The target is 3-hydroxyacyl-ACP dehydratase from Skermanella.

Target sequence: MTRYLDLCGEQRVRNGVFVAPLRPESYRAEHDPEFAEAGIPVYVLVEAMAQHACRASGTVLFEGRRAVPAQITNLVLAPVPAGGEYTLVATVGSRGQFGSVRCELRDTQGAVLASGTFMTSAITAAIEPRGAGEVAA

Starting binder: MLEYMKYMLEFTIKVILEILENQKGKKISKEFKKEIKKETKEVLKNAKTEDELFEGENKIKKKIDKYAQ

The predicted pose of the binder on its target:
């Protein structure tokens, strides 16, 4: 199960902008029960934006290969109530061999409650396949 | 998928510590950072399923949250 990595709903593209709904339920009660009372934790917001940025840059820059976050800059965070509806918005650029993805979390009024610039890169299978080093295999 | 989740877990823990230090002004001891990095590496090494990875991640996050209180 990849429930933790399902913080972003179905991704759609509009004029080069990638949009997906925030799906915090895959994270909440099983993982952090205080989530519902204190609002969405900052680390959930960052994780969701990272997932969205990586999916978007994977599609645009890496021919569908898995992308991973390498760095985040210009991170801005405001309180995000737990019960709201939120949308992730990503604009994909590049810098050298990296994706440079400006990602925002917006409420239904269009207000930007979280944002950051994610540098992403394609993961390579050559780095350390989990099963490749097994001796007992 | 499991390898991808492990990569994301390591990134997420690193970012949480950076947020606490750089944006919340918390002083996080060198010893605590080493403990968290060590515990993260143990989870990454020992987790064989996605559920074990989630459980390990949750324990680490709760430990960080309690430290930051």
């Amino acid at each position: 199960m990849t429930r933790y990595l399902d913080l972003c709903g179905e991704q759609r593209v509009r004029n080069g902008v990638f949009v997906a709904p925030l799906r915090p339920e895959s994270y909440r009660a099983e993982h952090d029960p205080e989530f519902a009372e204190a609002g969405i934790p900052v680390y959930v917001l960052v994780e969701a934006m990272a997932q969205h940025a990586c999916r978007a840059s994977g599609t645009v820059l890496f021919e569908g290969r898995r992308a991973v976050p390498a760095q985040i800059t210009n991170l801005v965070l405001a309180p995000v109530p737990a019960g709201g509806e939120y949308t992730l918005v990503a604009t994909v650029g590049s810098r050298g061999q990296f994706g440079s993805v400006r990602c925002e979390l917006r409420d239904t009024q269009g207000a930007v409650l979280a944002s950051g610039t994610f540098m992403t890169s394609a993961i390579t299978a050559a780095i350390e396949p989990r099963g490749a080093g097994e001796v007992a295999a | 998928m499991l390898e991808y989740m492990k990569y994301m877990l390591e990134f997420t823990i690193k970012v949480i510590l950076e947020i606490l230090e750089n944006q919340k002004g918390k002083k996080i001891s060198k010893e605590f950072k080493k403990e968290i990095k060590k515990e993260t590496k143990e989870v990454l090494k020992n987790a064989k399923t996605e559920d074990e990875l989630f459980e390990g991640e949750n324990k680490i996050k709760k430990k960080i949250d309690k430290y930051a209180q």

All structures here are computed, and every effect on binding is a prediction drawn from them, not a measurement.

The first step is T12->V/N58->L, and under this variant, interaction with the target is predicted to be favored. In the binder's first helix, T12 only grazes target Y4 and E47, whereas valine settles against V46 and E47. In its third helix, residue 58 trades target H31 for the rings of Y27 and Y43. Both changes replace a polar side chain with a nonpolar one, which plausibly suits these surfaces, but their shares cannot be separated. The variant becomes the template, the design on which further changes are made.

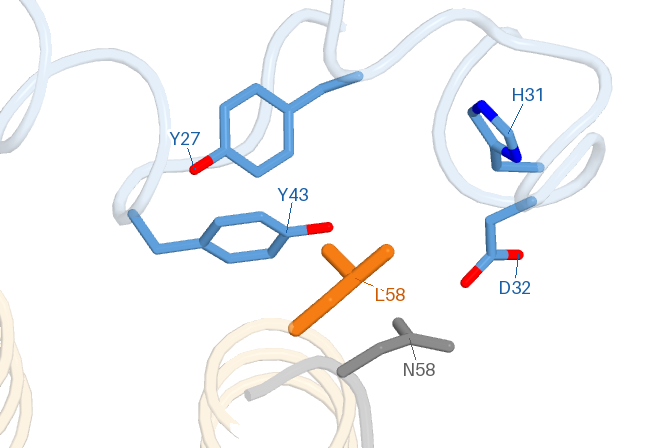
N58->L beside target Y27, H31, D32 and Y43, with the old side chain in gray, the new one in orange and target residues in blue. Only one of the repeated predictions is pictured each time, with dashes for its possible hydrogen bonds; a bond that most other predictions lack is treated as absent in the text.

With E57->R, the predicted affinity for the target stays about where it was. Binder E57, in the third helix, lies against target Y4 and near the like charge of E47. Arginine forms a salt bridge with E47 and hydrogen bonds to Y4 and Y27. However, binder L58 and K61 lose their hold on Y27, which may cancel the gain. The template is unchanged.

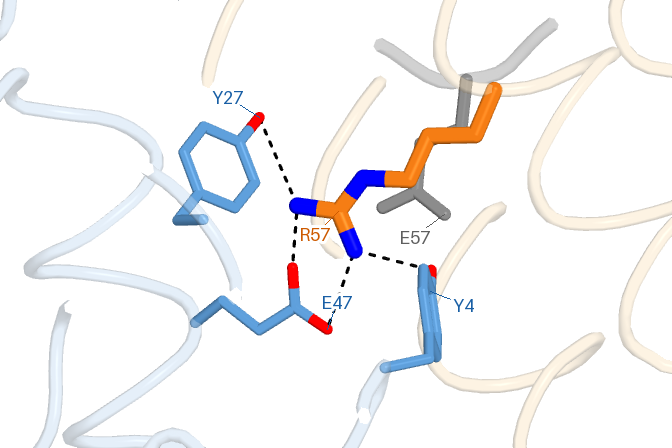
E57->R with target Y4, Y27 and E47.

The modeled interaction between the target and the Y4->Q variant is essentially unaffected. The binder's Y4, early in the first helix, rests on target L5, R66 and V68. Glutamine gives up L5 but reaches I123 and hydrogen bonds to R66 and the A67 backbone. Polar contacts seem able to stand in for the ring here, and the template keeps its tyrosine.

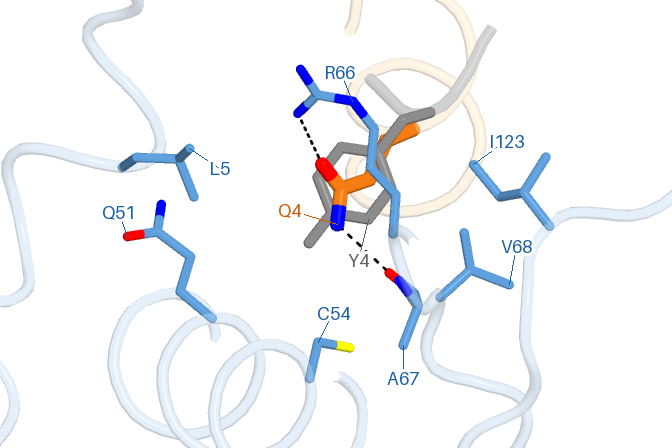
Y4->Q among target residues including L5, R66, A67, V68 and I123.

F11->L/K14->Q — predicted call: worse. Binder F11, midway along the first helix, covers the target strand from P69 to I72 and reaches A50 and F118. Leucine keeps the strand but falls short of the other two. Binder K14 only brushes target A70, and glutamine finds no lasting partner. Losing the ring is the likelier cause, and neither change is kept.

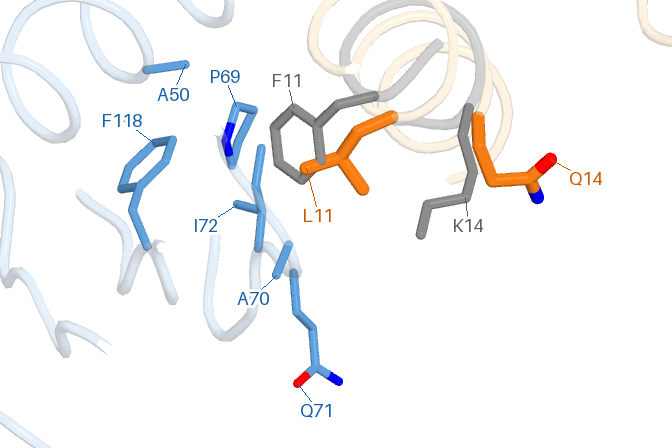
F11->L/K14->Q with target A50, P69, A70, Q71, I72 and F118.

Under E57->Y, interaction with the target is expected to be disfavored. Tyrosine removes the like-charge pairing with target E47 and touches target Y4 and Y43. Yet binder L58 loses Y27, and binder K61 exchanges its Y27 hydrogen bond and E47 salt bridge for a hydrogen bond to Y43. The ring may disturb its neighbors more than it helps, and E57 stays.

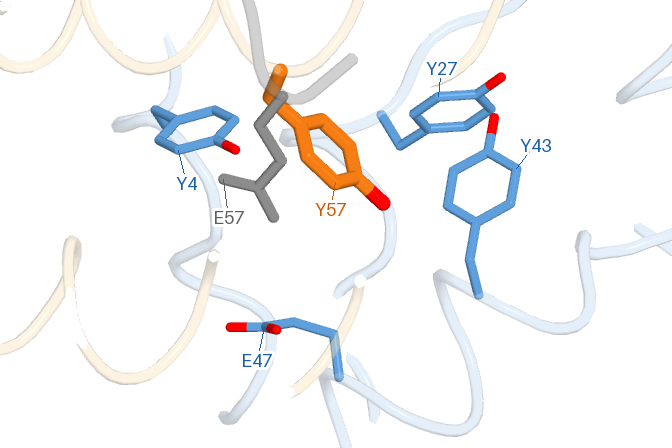
E57->Y with target Y4, Y27, Y43 and E47.

With V12->A/K62->H, computed affinity falls. Alanine is too short to hold target V46 and E47. In the binder's third helix, K62 has a salt bridge to target D32, a hydrogen bond to the H31 backbone and contact with Y43, while the shorter, mostly neutral histidine only skims H31. Either loss could be responsible, and the pair is dropped.

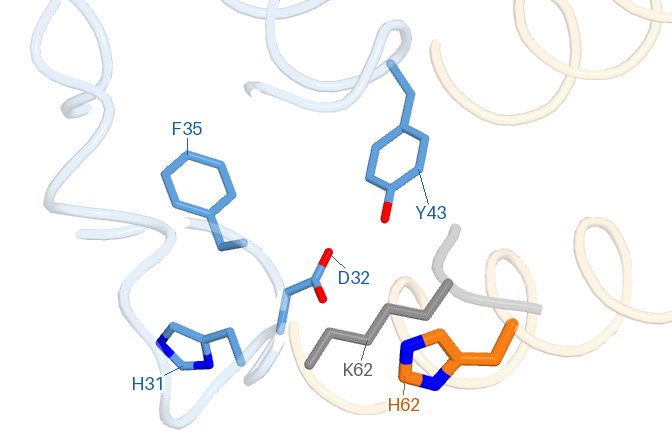
K62->H with target H31, D32, F35 and Y43.

The predicted interaction between the target and the M8->N variant suffers heavily. Binder M8, in the first helix, fits among target Y4, A50, Q51 and P69. With asparagine, the binder cannot be placed reliably, so there are no new contacts to read. A short polar amide is probably a poor filler for this largely nonpolar space. M8 stays.

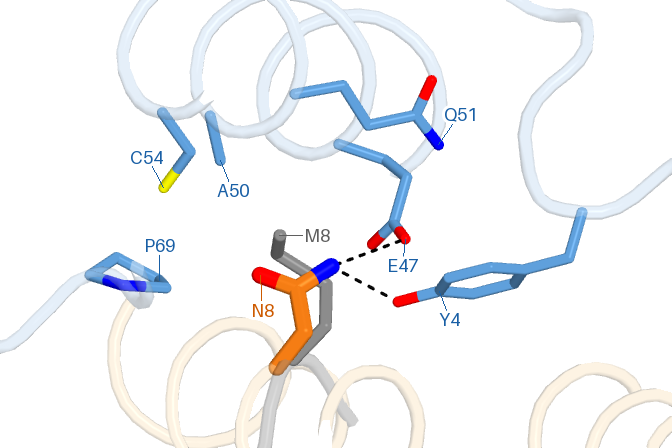
M8->N with target Y4, E47, A50, Q51, C54 and P69.

F11->L/E55->I — computed call: worse. Leucine again loses target A50 and F118. Binder E55, in the third helix, has only a glancing contact with target R3, and isoleucine makes no stable one. The same result with a different accompanying change strengthens the inference that position 11 needs the reach of phenylalanine. The template is retained.

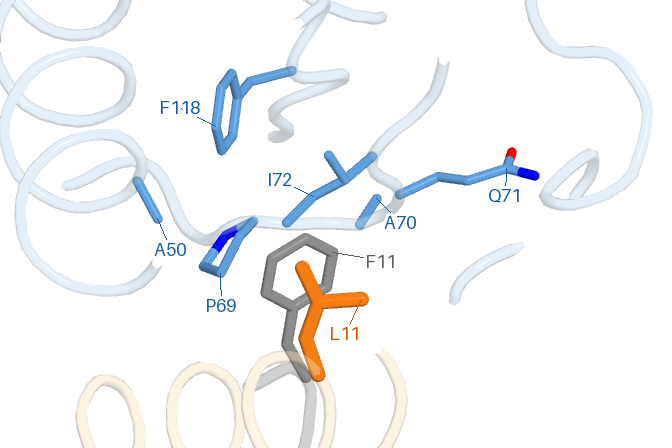
F11->L with target A50, P69, A70, Q71, I72 and F118.

Under L58->K, interaction with the target is predicted to be about the same. Lysine leaves target Y27 and Y43 for H31, the partner of the original asparagine. Leucine's contacts thus look dispensable, which hints that V12 mattered more in the first step. L58 remains in the template.

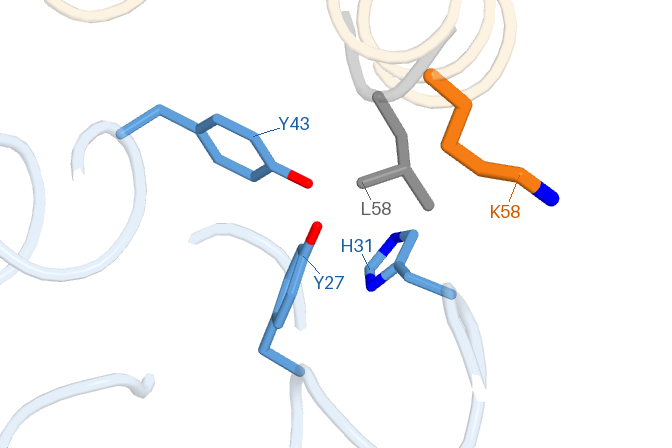
L58->K with target Y27, H31 and Y43.

With Y7->E/F11->R, modeled affinity falls sharply. Binder Y7, in the first helix, lies across target V68 and I123, whereas glutamate hardly reaches V68. Arginine at 11 touches only V68 and P69, abandoning most of phenylalanine's site. Placing charges against these nonpolar surfaces is probably costly, though the damage cannot be assigned to one change. Both are discarded.

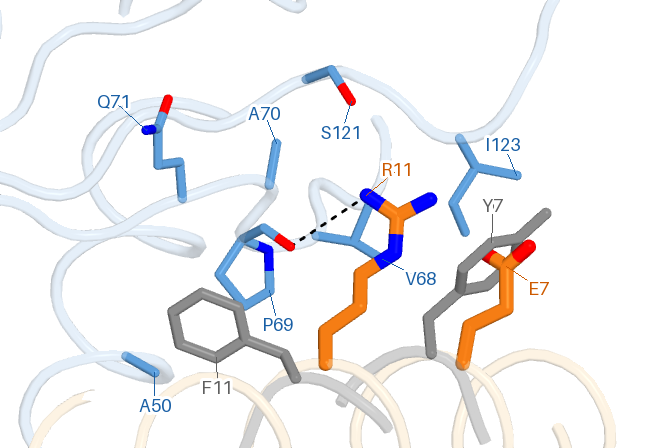
Y7->E/F11->R with target residues including A50, V68, P69, A70, Q71 and I123.

The computed interaction between the target and the Y7->M variant is little affected. Methionine covers target V68 and I123 just as tyrosine does, suggesting that nonpolar bulk suffices here without a ring. The template keeps Y7.

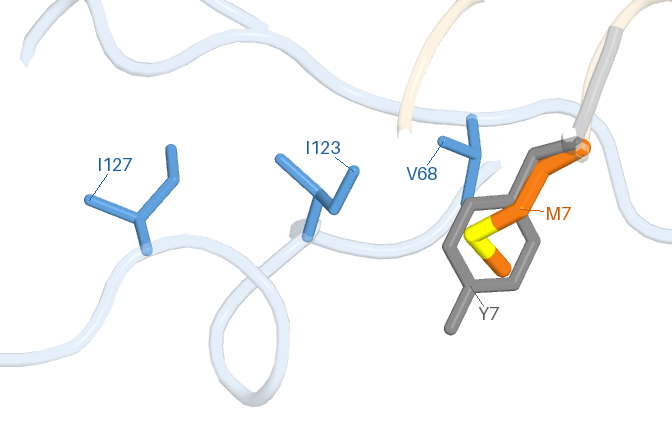
Y7->M with target V68, I123 and I127.

V15->A/Q69->F — predicted call: worse. Binder V15, in the first helix, nestles against target V46 and I72, which alanine scarcely reaches. Binder M8 also slips away from target Y4, A50 and Q51. Position 69, at the binder's C-terminus, holds no lasting contact as either residue, so a gap left at 15 is the more likely explanation. Neither change is kept.

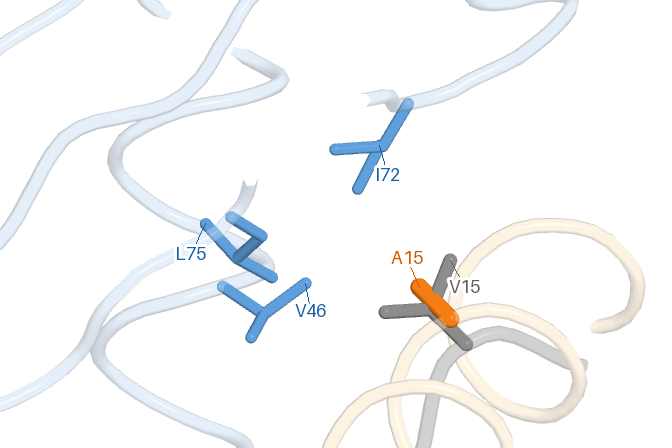
V15->A with target V46, I72 and L75.

Under E21->K/F54->E, interaction with the target is expected to be largely unaffected. Binder position 21, in the first helix, stays clear of the target with either charge. Binder F54, in the third, leans on target R3, Y4 and Y27, while glutamate makes only faint contact with R3 and Y4. The ring's contacts apparently contribute less than their extent suggests. The template stays as it is.

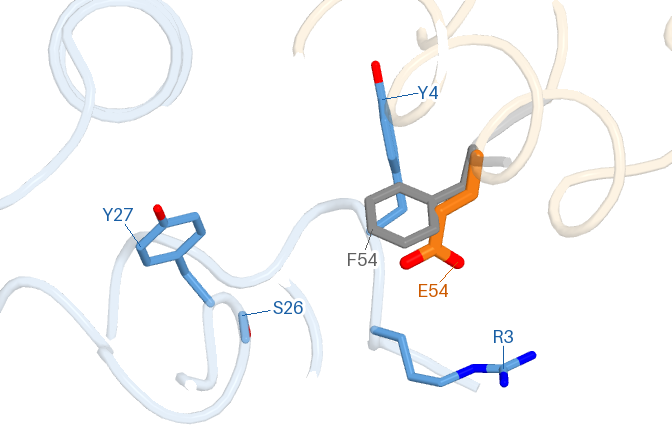
F54->E with target R3, Y4, S26 and Y27.

With E10->I, predicted affinity rises. Neither side chain at this first-helix position has a steady target partner. Elsewhere, binder E3 gains target I123 and binder I16 gains V46. The helix may sit a little differently, but the contacts at position 10 do not explain the result. This variant becomes the template.

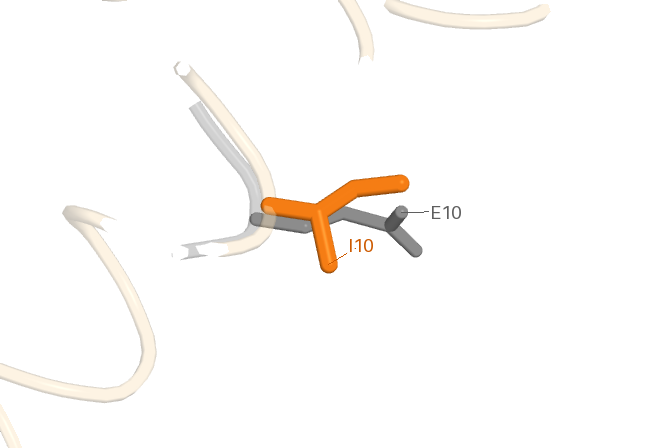
E10->I, with no target residue near enough to be drawn.

The modeled interaction between the target and the E3->Q/I19->P variant suffers. Binder residue 3 touches target I123 in either form. Binder I19, further along the first helix, meets target V42, L75 and L77, and proline retains only L75. Proline also lacks the backbone NH that a helix uses for hydrogen bonding, making it the likelier culprit. The pair is not carried forward.

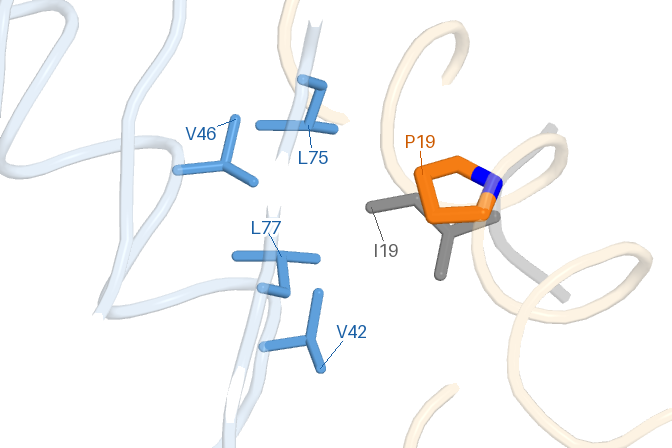
I19->P with target V42, V46, L75 and L77.

V12->I — computed call: worse. Isoleucine touches target V46 and E47 as valine does, but binder I16 loses V46 and binder E3 loses I123. The extra carbon may nudge the helix out of place. Together with the alanine variant, this suggests a site closely sized for valine, which stays.

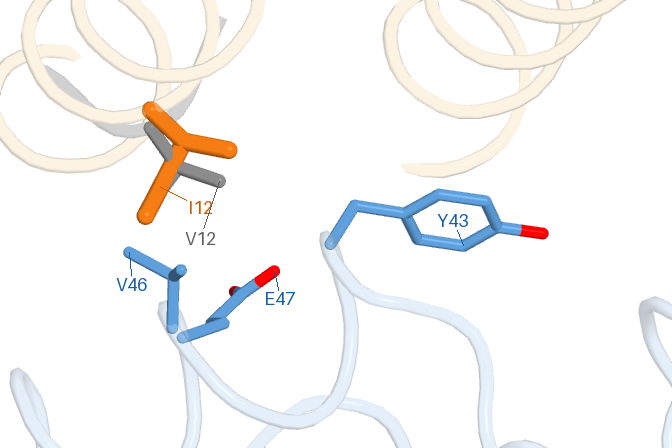
V12->I with target Y43, V46 and E47.

Under K61->Y, interaction with the target is predicted to be strongly favored. Binder K61, in the third helix, lies along target Y43 and forms a salt bridge with E47. Tyrosine keeps both partners, resting against Y43 and hydrogen bonding to E47. A rigid ring may cover Y43 better than a flexible chain while its hydroxyl still satisfies the carboxylate. This variant becomes the template.

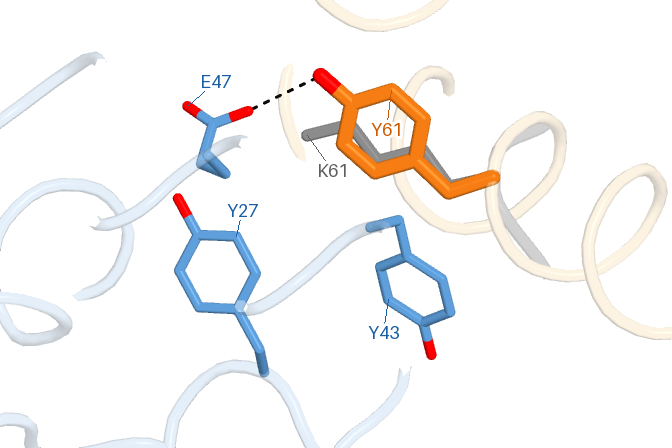
K61->Y with target Y27, Y43 and E47.

With M8->W/D65->N, computed affinity falls steeply. Tryptophan keeps methionine's partners, target A50, Q51 and P69, and adds L5 and C54. But the binder shifts on the target, with its F11 losing A50 and its V12 losing V46. In the third helix, asparagine also gives up the contact of binder D65 with target Y43. An oversized ring at 8 is a plausible cause, although it is not tested alone. Both changes are dropped.

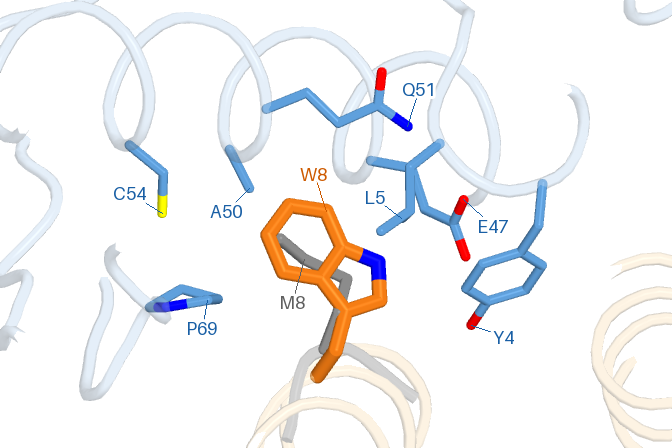
M8->W with target Y4, L5, E47, A50, Q51, C54 and P69.

The best design overall carries E10->I/T12->V/N58->L/K61->Y. It is predicted to bind far better than the starting binder, and its interface is modeled with confidence.

Final binder: MLEYMKYMLIFVIKVILEILENQKGKKISKEFKKEIKKETKEVLKNAKTEDELFEGELKIYKKIDKYAQ

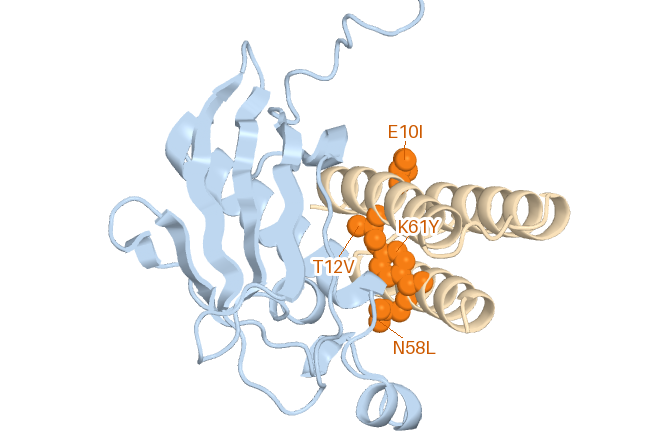
The whole final complex, with the target in pale blue, the binder in pale orange and the side chains that differ from the start as orange spheres.

The predictions favor a binder whose first helix presents a closely fitted nonpolar face. That means methionine at 8 against target A50, Q51 and P69, and phenylalanine at 11 reaching from the P69 to I72 strand to A50 and F118. It also means valines at 12 and 15 around target V46, and isoleucine at 19 against V42, L75 and L77. On the third helix, the clearest preference is tyrosine at 61, engaging target Y43 and E47. Isoleucine at 10 is favored too, without any evident direct contact.

The models leave more freedom at binder positions 4, 54 and 58, which tolerate the polar residues tried, and at 7, which accepts methionine. They argue against asparagine at 8, isoleucine at 12 and tyrosine at 57. On the less certain evidence of paired changes, they also disfavor tryptophan at 8, smaller side chains at 11, 12 or 15, charges at 7 and 11, histidine at 62 and proline at 19.